Mutating a nanobody against a Chloroflexota heme-binding protein

The target was a heme-binding protein from a Chloroflexota bacterium, possibly a single domain of it: MPELNLQTADTLTAAAFDYARQHNLAISVAVLDAGGNAVRISRMDGCNFLSPDIARGKAFGAVAWKLPSAELNKRFTSPGAASGMVGISGQRLVPVQGALPIWSEGRCVGSIGVSGARSDEDEDVARAAIRAAGFAESAE

The binder started as this nanobody, numbered sequentially along the chain rather than by an antibody scheme: QVQLQESGGGLVQPGGSLRLSCAASGSVSSVLAYGWYRQPPGKQREWVATIFSDGGTNYADSVKGRFAISRDNAKNTVYLQMNDLKPEDTAVYYCNAITRRGISWGQGTQVTVSS

Modelled complex:
């Protein structure tokens, strides 16, 4: 049963970059484990140098709440709520669309975050990577 | 580059079994994972099973307990053992290989489950 480790993170990253190349996107990918720890962070050539950190911050929220980071963006719409959650996370949270939790056999095993394109495109890359690497996007 | 050739498809009755093969050649040492996918008539291609280079496997819910993915490293061949086949398993089955340079696909093999 696949866990979230360096080998599976490499597979997710390779699938993400394959999708991005096919769609002419330059993005960064962050793969985190269930504890929110970075397993692999990668930037495509030509991608903005902040994008790895942004991808990690999106992925942090996704695994922390076990929800797409787009959902966090919706929940944290009030100014006090957004700044409070970023602060309490120690500036690790970027509550912006582009990350998805990764599920295996009904358990959230980690997350994948993407940055460098439009936020909907970033999420599409994350989804494509999960599907191509043989993981689930939800508990079911 | 990795080249993939599927085989073993065919016509089978409900409840029957088939074993699909995916022969890999070329830069096979670079493969991070192999997968099986299927495209039912009139539907989009869907994921079936994955085997990682460390031997870990994962399955779609619709095939768990009925299908088994395996690999023979000596033959560079990936298998999909399909048991207790149902009409909804009817599809063209594709294998793929994920490498850092991209994803390679086979041409597909037809599986038809009908009485």
């Amino acid at each position: 049963m696949p866990e979230l480790n360096l080998q599976t993170a490499d597979t997710l990253t390779a699938a993400a970059f394959d999708y991005a190349r096919q769609h002419n996107l330059a993005i960064s990918v962050a793969v985190l484990d269930a504890g929110g720890n970075a397993v692999r962070i990668s930037r495509m050539d030509g991608c903005n140098f902040l994008s790895p950190d942004i991808a990690r911050g999106k992925a942090f929220g996704a695994v922390a709440w076990k929800l797409p980071s787009a959902e966090l963006n919706k929940r944290f719409t009030s100014p006090g709520a957004a700044s409070g959650m970023v602060g309490i996370s120690g500036q690790r949270l970027v509550p912006v669309q582009g990350a998805l939790p990764i599920w295996s056999e009904g358990r959230c095993v980690g997350s994948i975050g993407v940055s460098g394109a439009r936020s909907d495109e970033d999420e599409d890359v994350a989804r494509a990577a999960i599907r191509a690497a043989g993981f689930a996007e939800s508990a079911e | 580059q990795v080249q993939l050739q599927e085989s073993g498809g065919g016509l089978v009755q409900p409840g029957g079994s088939l074993r699909l093969s995916c022969a890999a050649s070329g830069s096979v040492s670079s493969v991070l994972a192999y997968g099986w996918y299927r495209q039912p008539p009139g539907k989009q291609r869907e994921w079936v099973a994955t085997i990682f280079s460390d031997g870990g496997t994962n399955y779609a819910d619709s095939v768990k307990g009925r299908f088994a993915i395996s690999r023979d490293n000596a033959k560079n061949t990936v298998y999909l053992q399909m048991n207790d086949l149902k009409p909804e398993d009817t599809a063209v089955y594709y294998c793929n290989a994920i490498t850092r340079r991209g994803i390679s696909w086979g041409q597909g093999t037809q599986v038809t489950v009908s009485s």

All structures and binding effects here are model predictions, and experiments might show something different.

The first mutant, Gly102Tyr + Ile103Asn in the nanobody's CDR3, ranked far lower than the starting design. Ile103 had rested against the target's Ala15 and Asp18, with a backbone hydrogen bond to the latter, while Gly102 only grazed Asp18 and Arg21. The mutant could not be placed reliably. A polar amide may suit that patch poorly, or the tyrosine may have crowded it.

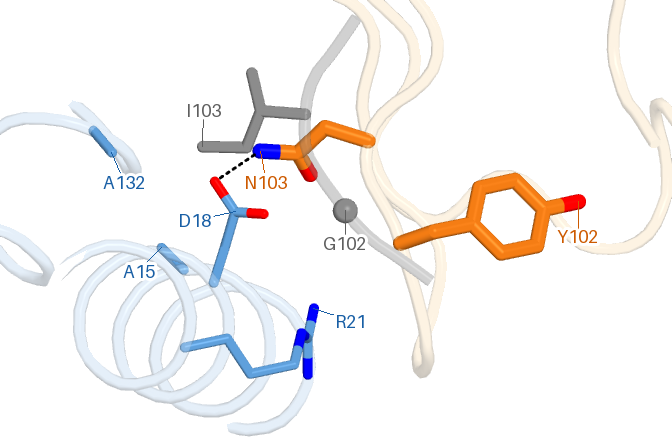
Gly102Tyr + Ile103Asn near the target's Ala15, Asp18 and Arg21, with old side chains in gray, new ones in orange and target residues in blue. Each close-up shows one of several predicted models, with close polar atoms joined by dashes; only those that persist from model to model count as bonds in the text.

With Phe52Thr + Arg100Asn, predicted affinity decreased. Phe52, in CDR2, had lain against the target's Pro2, Thr8, Thr11 and Phe135, and Arg100, in CDR3, had formed a salt bridge with its Asp10, though close to its like-charged Arg40. No dependable complex emerged. Asparagine cannot form that salt bridge and threonine offers little nonpolar surface, so either could have contributed.

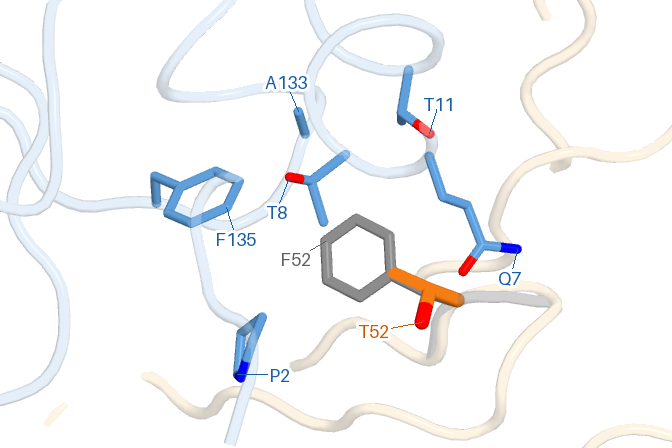
Phe52Thr overlaid on the earlier pose, with the target's Pro2, Thr8, Thr11 and Phe135.

Phe52Ile + Ile103Val was predicted to bind much more tightly, and became the current lead. Of their former target partners, Ile52 kept only Pro2 and Val103 only Asp18, but the nanobody shifted. Its Leu32 now reached the target's Gln7, its Trp47 moved from the target's Gly134 to Arg131, and its Thr50 gained a hydrogen bond to the Arg131 backbone. Hydrogen bonds from the binder's Tyr37 to the target's Ala132, and from Ser53 to Gln7, were lost. Together, the smaller nonpolar side chains probably let the surrounding surface settle better.

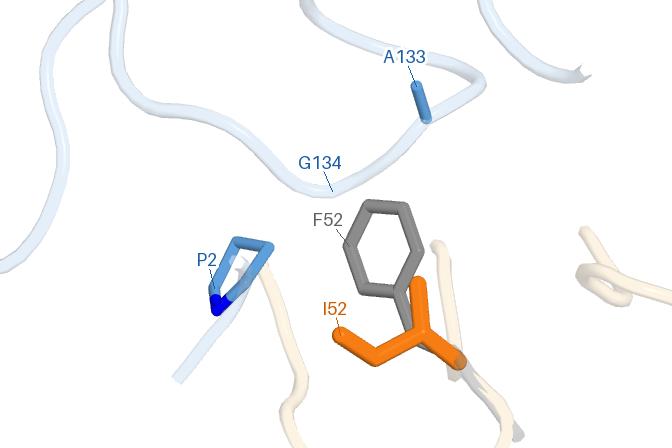
Phe52Ile in superposed binders, beside the target's Pro2, Ala133 and Gly134.

Thr50Gly + Thr99Ile ranked far below this new lead. Besides bonding to the target's Arg131 backbone, Thr50 in CDR2 had fitted against Ala132 and Gly134, whereas Thr99 in CDR3 merely brushed Ala14. The mutant's position was uncertain. Glycine gives up both the hydroxyl and the methyl of threonine, which makes it the likelier cause, although Ile99 was not tested alone.

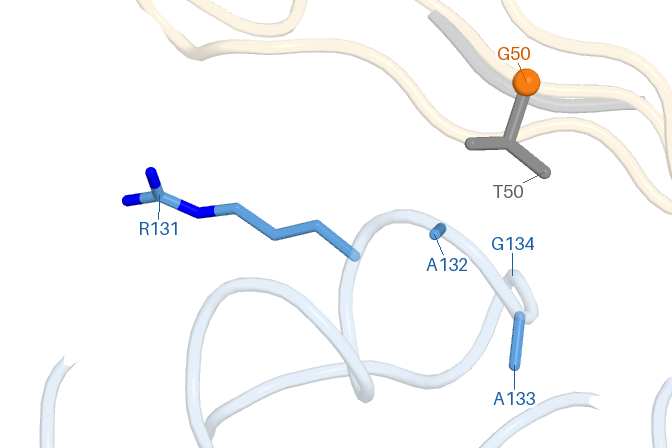
Thr50Gly overlaid on the earlier pose, with the target's Arg131, Ala132 and Gly134.

Predicted binding was sharply reduced by Ile52Phe + Val103Met. In the current lead, these binder positions met the target's Pro2 and Asp18, respectively. Enlarging both left no trustworthy arrangement, perhaps because the shifted fit had little room for a ring at one site or a long side chain at the other.

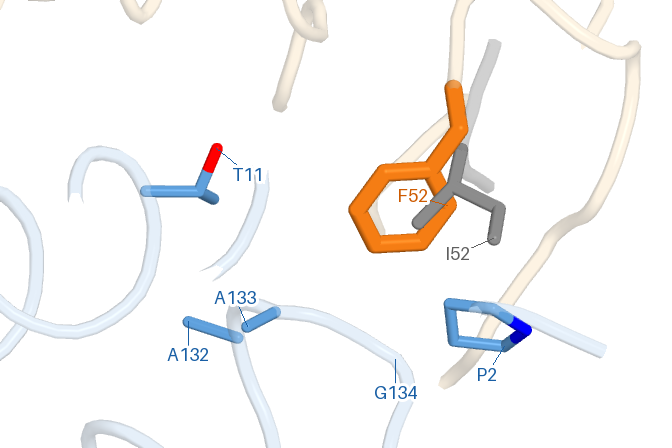
Ile52Phe beside the target's Pro2, Thr11 and Ala132 to Gly134.

For Ile52Glu + Gly102Asn, predicted affinity fell steeply. Ile52 had touched the target's Pro2, and Gly102 had lacked a steady partner. The nanobody now bound differently in the model. Glu52 lay against the target's Ile54 and Val96, formed a salt bridge with Lys58 and hydrogen bonds with Ser115 and Ser119, and approached the like-charged Asp122, while Asn102 skimmed its Val86. The new polar contacts apparently did not make up for leaving the earlier site.

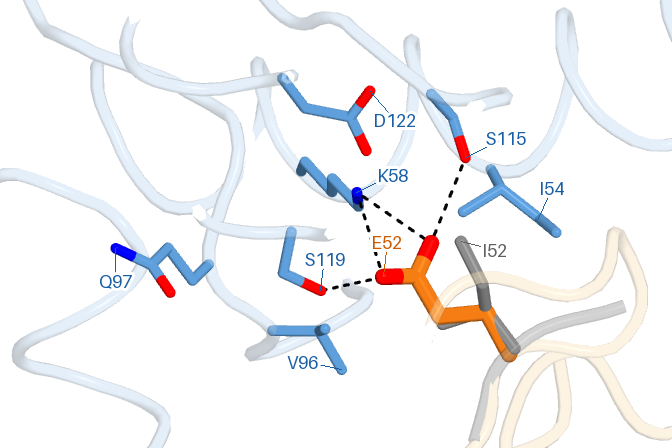
Ile52Glu in superposed binders, among the target's Ile54, Lys58, Val96, Ser115, Ser119 and Asp122.

Leu32Phe + Ile52Glu was also predicted to bind far more weakly. Leu32, in CDR1, had sat against the target's Gln7 and Thr11, and Ile52 against its Pro2. This time no convincing placement appeared. A carboxylate is a poor partner for a nonpolar proline ring, which could explain both Glu52 results, though the accompanying mutations may have mattered too.

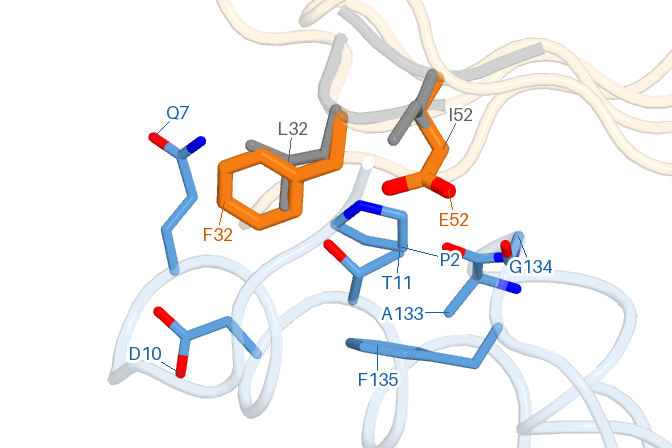
Leu32Phe + Ile52Glu overlaid on the earlier pose, near the target's Pro2, Gln7 and Thr11.

Next, Ile52Phe + Ile98Met ranked much lower. Ile98, in CDR3, had bridged the target's Thr11 and Ala132, and Ile52 had covered its Pro2. The mutant gave no clear binding geometry. Both replacements were nonpolar, so shape may have mattered more than hydrophobicity, with a broad ring and a flexible chain replacing compact, branched side chains.

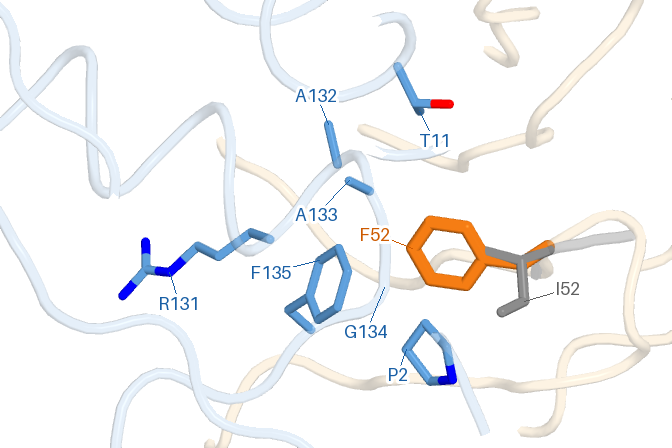
Ile52Phe overlaid on the earlier pose, with the target's Pro2, Thr11 and Arg131 to Phe135.

Leu32Ile + Asp54Tyr brought a large decrease in predicted affinity. Ile32 still met the target's Gln7 and Thr11, as leucine had. In CDR2, Asp54 had hydrogen-bonded to the backbone of the target's Met1, whereas Tyr54 found no lasting partner. So small a change in contacts does not explain so large a drop.

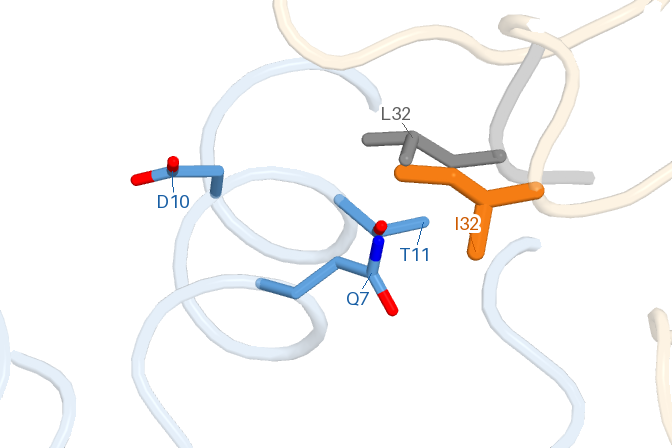
Leu32Ile against the target's Gln7, Asp10 and Thr11.

With Thr50Leu + Asp54Phe, predicted binding was greatly reduced. Both original side chains had hydrogen-bonded to target backbone, Thr50 at Arg131 and Asp54 at Met1. Neither replacement can do that, and the complex was left ill-defined. Leucine may also have been too bulky for threonine's place against the target's Ala132 and Gly134.

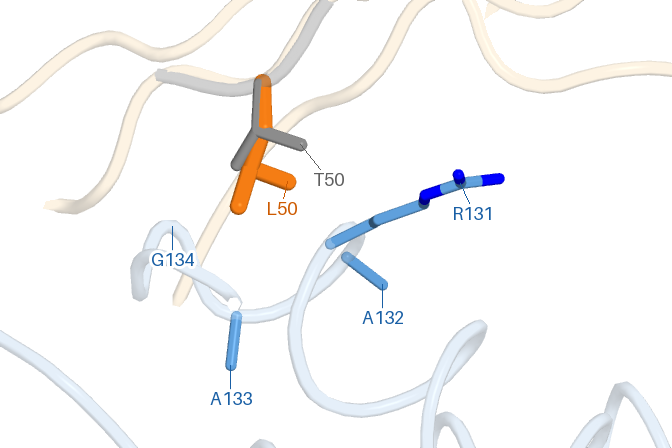
Thr50Leu overlaid on the earlier pose, along the target's Arg131 to Gly134.

The mutant Thr50Arg + Ile98Met ranked far lower as well. The binder's Thr50 and Ile98 had both touched the target's Ala132, and without them no reliable fit was found. Arginine can donate hydrogen bonds, but it is long and would bring positive charge near the target's Arg131. The three replacements at position 50 suggested a need for something small and polar, though each had come with another mutation.

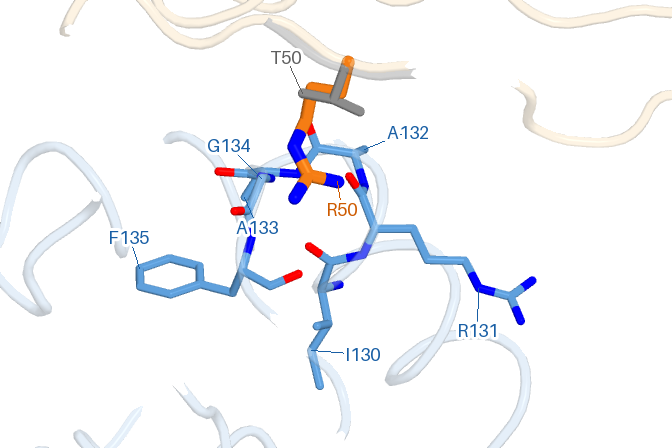
Thr50Arg overlaid on the earlier pose, along the target's Ile130 to Phe135.

Val28Thr + Val103Arg was predicted to bind much more weakly. Val28, in CDR1, had made no consistent target contact, while Val103 had leaned on the target's Asp18. An arginine beside an aspartate might seem attractive, yet the mutant could not be positioned with confidence. The site may favor a short side chain over a complementary charge, although an indirect effect of Thr28 was possible.

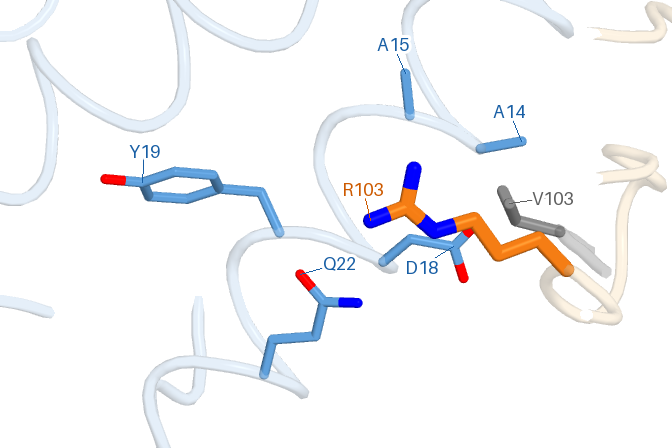
Val103Arg near the target's Ala14, Ala15, Asp18 and Gln22.

Predicted affinity dropped heavily with Ile98Ser + Val103Asn. These CDR3 positions had supplied nonpolar contact with the target's helices, Ile98 at Thr11 and Ala132, and Val103 at Asp18. Making both polar left the binding mode unresolved. Serine and asparagine cost more to remove from water, and probably gained little in return on this alanine-rich surface.

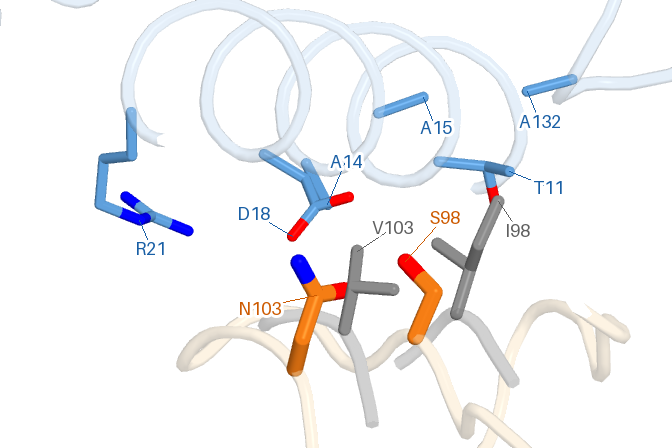
Ile98Ser + Val103Asn near the target's Thr11, Ala15, Asp18 and Ala132.

Leu32His + Ser53Asn improved predicted binding and was carried forward as the current lead. His32 kept leucine's contact with the target's Thr11 but not with Gln7. In CDR2, Ser53 had only brushed Gln7, and Asn53 had no regular partner. The gains appeared elsewhere: the binder's Ile52 extended its contact to the target's Met1 and Gly134, and its Asn58 gained a hydrogen bond to the Gly134 backbone. The pair may have helped CDR2 seat itself, but their contributions could not be separated.

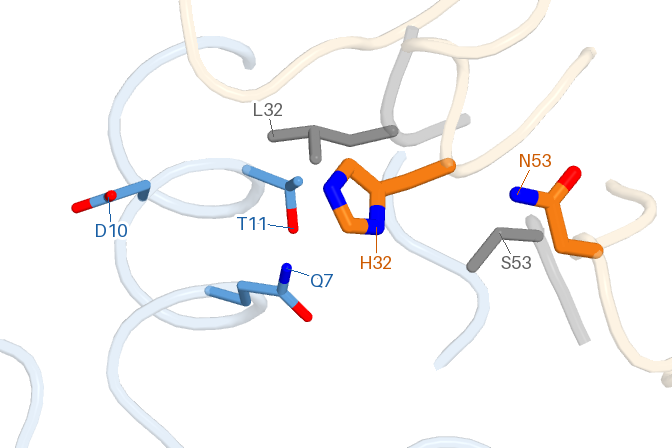
Leu32His + Ser53Asn beside the target's Gln7, Asp10 and Thr11.

Against that lead, Ile52Leu + Val103Glu ranked far lower. Ile52 had been nestled among the target's Met1, Pro2 and Gly134, and Val103 against its Asp18. No credible complex was obtained. Glutamate would put a negative charge beside that aspartate, a plausible penalty, and leucine's different branching may also have fitted less well.

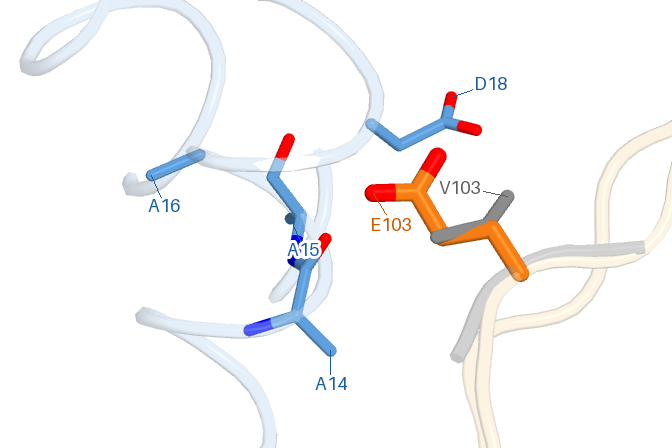
Val103Glu overlaid on the earlier pose, near the target's Ala14, Ala15 and Asp18.

Ala33Asp + Asn58Asp reduced predicted binding by a wide margin. Ala33, in CDR1, had lightly touched the target's Ala132 and Ala133, and Asn58, in CDR2, had hydrogen-bonded to the backbone of its Gly134 and Phe135. The mutant had no well-defined placement. Aspartate lacks asparagine's hydrogen-bond donor, and at position 33 it would put a charge beside nonpolar methyl groups, so either could have hurt.

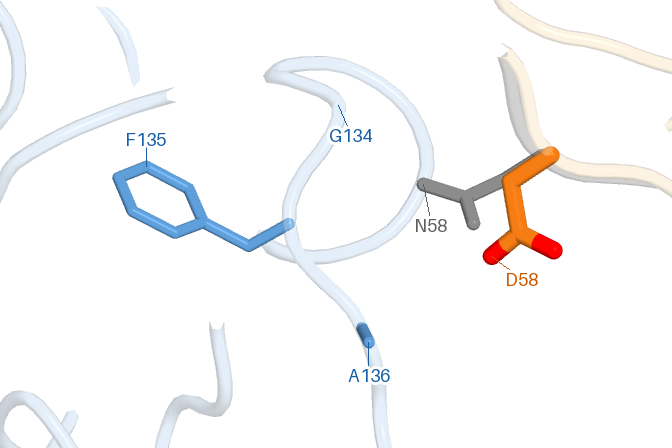
Asn58Asp overlaid on the earlier pose, with the target's Gly134, Phe135 and Ala136.

For Ile98Pro + Val103Tyr, the prediction was far weaker binding. Pro98 kept the target's Thr11 but lost Ala132, and Tyr103 met its Ala14 instead of Asp18. As the nanobody shifted, its Ser30 backbone bonded to the target's Gln7, its Arg45 formed a salt bridge with Asp18, and its Trp47 reached Ala132. However, Thr50 lost its hydrogen bond to the target's Arg131, and both Thr50 and Ile52 left Gly134. That CDR2 grip was probably worth more than what replaced it.

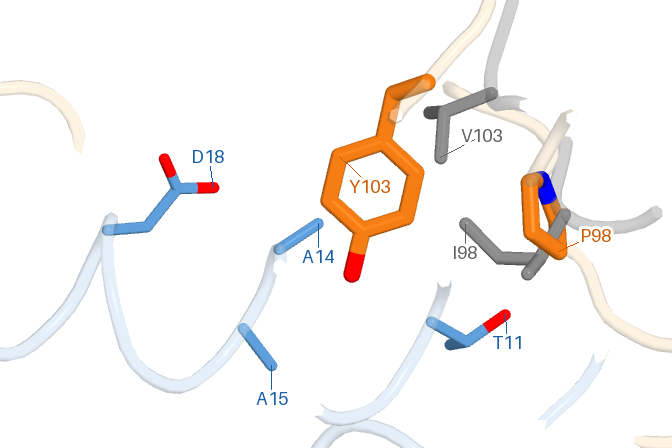
Ile98Pro + Val103Tyr in superposed binders, with the target's Thr11, Ala14, Ala15 and Asp18.

Asp54Gly + Gly102Lys left predicted binding essentially unchanged, and the current lead was kept. Gly54 gave up the hydrogen bond to the target's Met1 backbone, and Lys102 grazed its Ala14 just as glycine had. Unless the two effects canceled, that bond contributed little and position 102 had room for a long side chain.

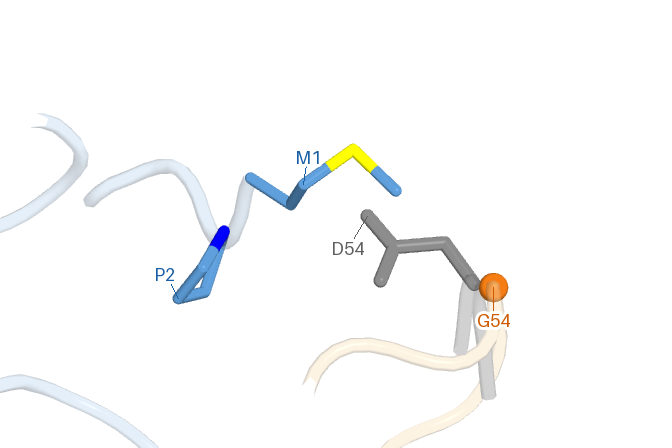
Asp54Gly beside the target's Met1 and Pro2.

The best design therefore combined Phe52Ile + Ile103Val with Leu32His + Ser53Asn. It ranked far higher than the start and had a confidently predicted interface: QVQLQESGGGLVQPGGSLRLSCAASGSVSSVHAYGWYRQPPGKQREWVATIINDGGTNYADSVKGRFAISRDNAKNTVYLQMNDLKPEDTAVYYCNAITRRGVSWGQGTQVTVSS

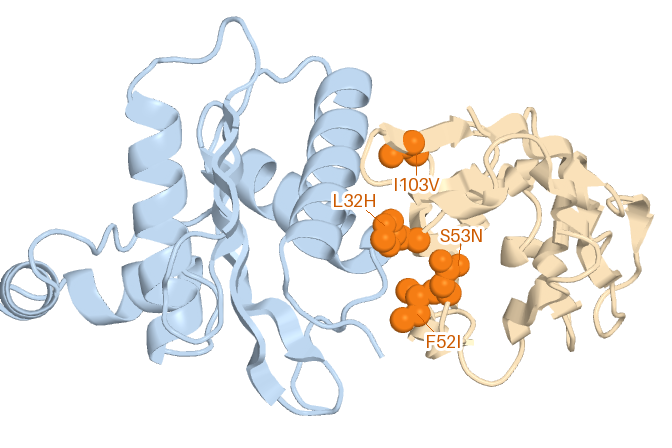
The final complex, with the target in pale blue, the nanobody in pale orange and side chains that differ from the start as orange spheres.

So what did this target want? The predictions favored a close fit of modest side chains against its N-terminal region and the stretch from Arg131 to Phe135. In CDR2, that meant a small hydroxyl residue, Thr50, for the target's Arg131 backbone, a branched nonpolar Ile52 for Met1, Pro2 and Gly134, and a neutral amide, Asn58, for the Gly134 and Phe135 backbone. In CDR3, it meant nonpolar Ile98 across the target's Thr11 and Ala132, positively charged Arg100 at Asp10, and compact Val103 against Asp18. The binder's His32 added contact with the target's Thr11, while the framework supplied Trp47 against Arg131 and hydrogen bonds from Arg45 to Gln22 and from Trp105 to Asp18.

Because the mutations came in pairs, these preferences remain inferences. The predictions argued against removing or enlarging the binder's side chain at 50, putting a ring or an acid at 52, replacing isoleucine at 98, adding acids at 33 and 58 together, and making 103 large, polar or charged. Positions 54 and 102 accepted glycine and lysine, though mutants with aromatics there ranked far lower. Above all, the predictions favored preserving the CDR2 fit along the target's backbone, even over new salt bridges elsewhere.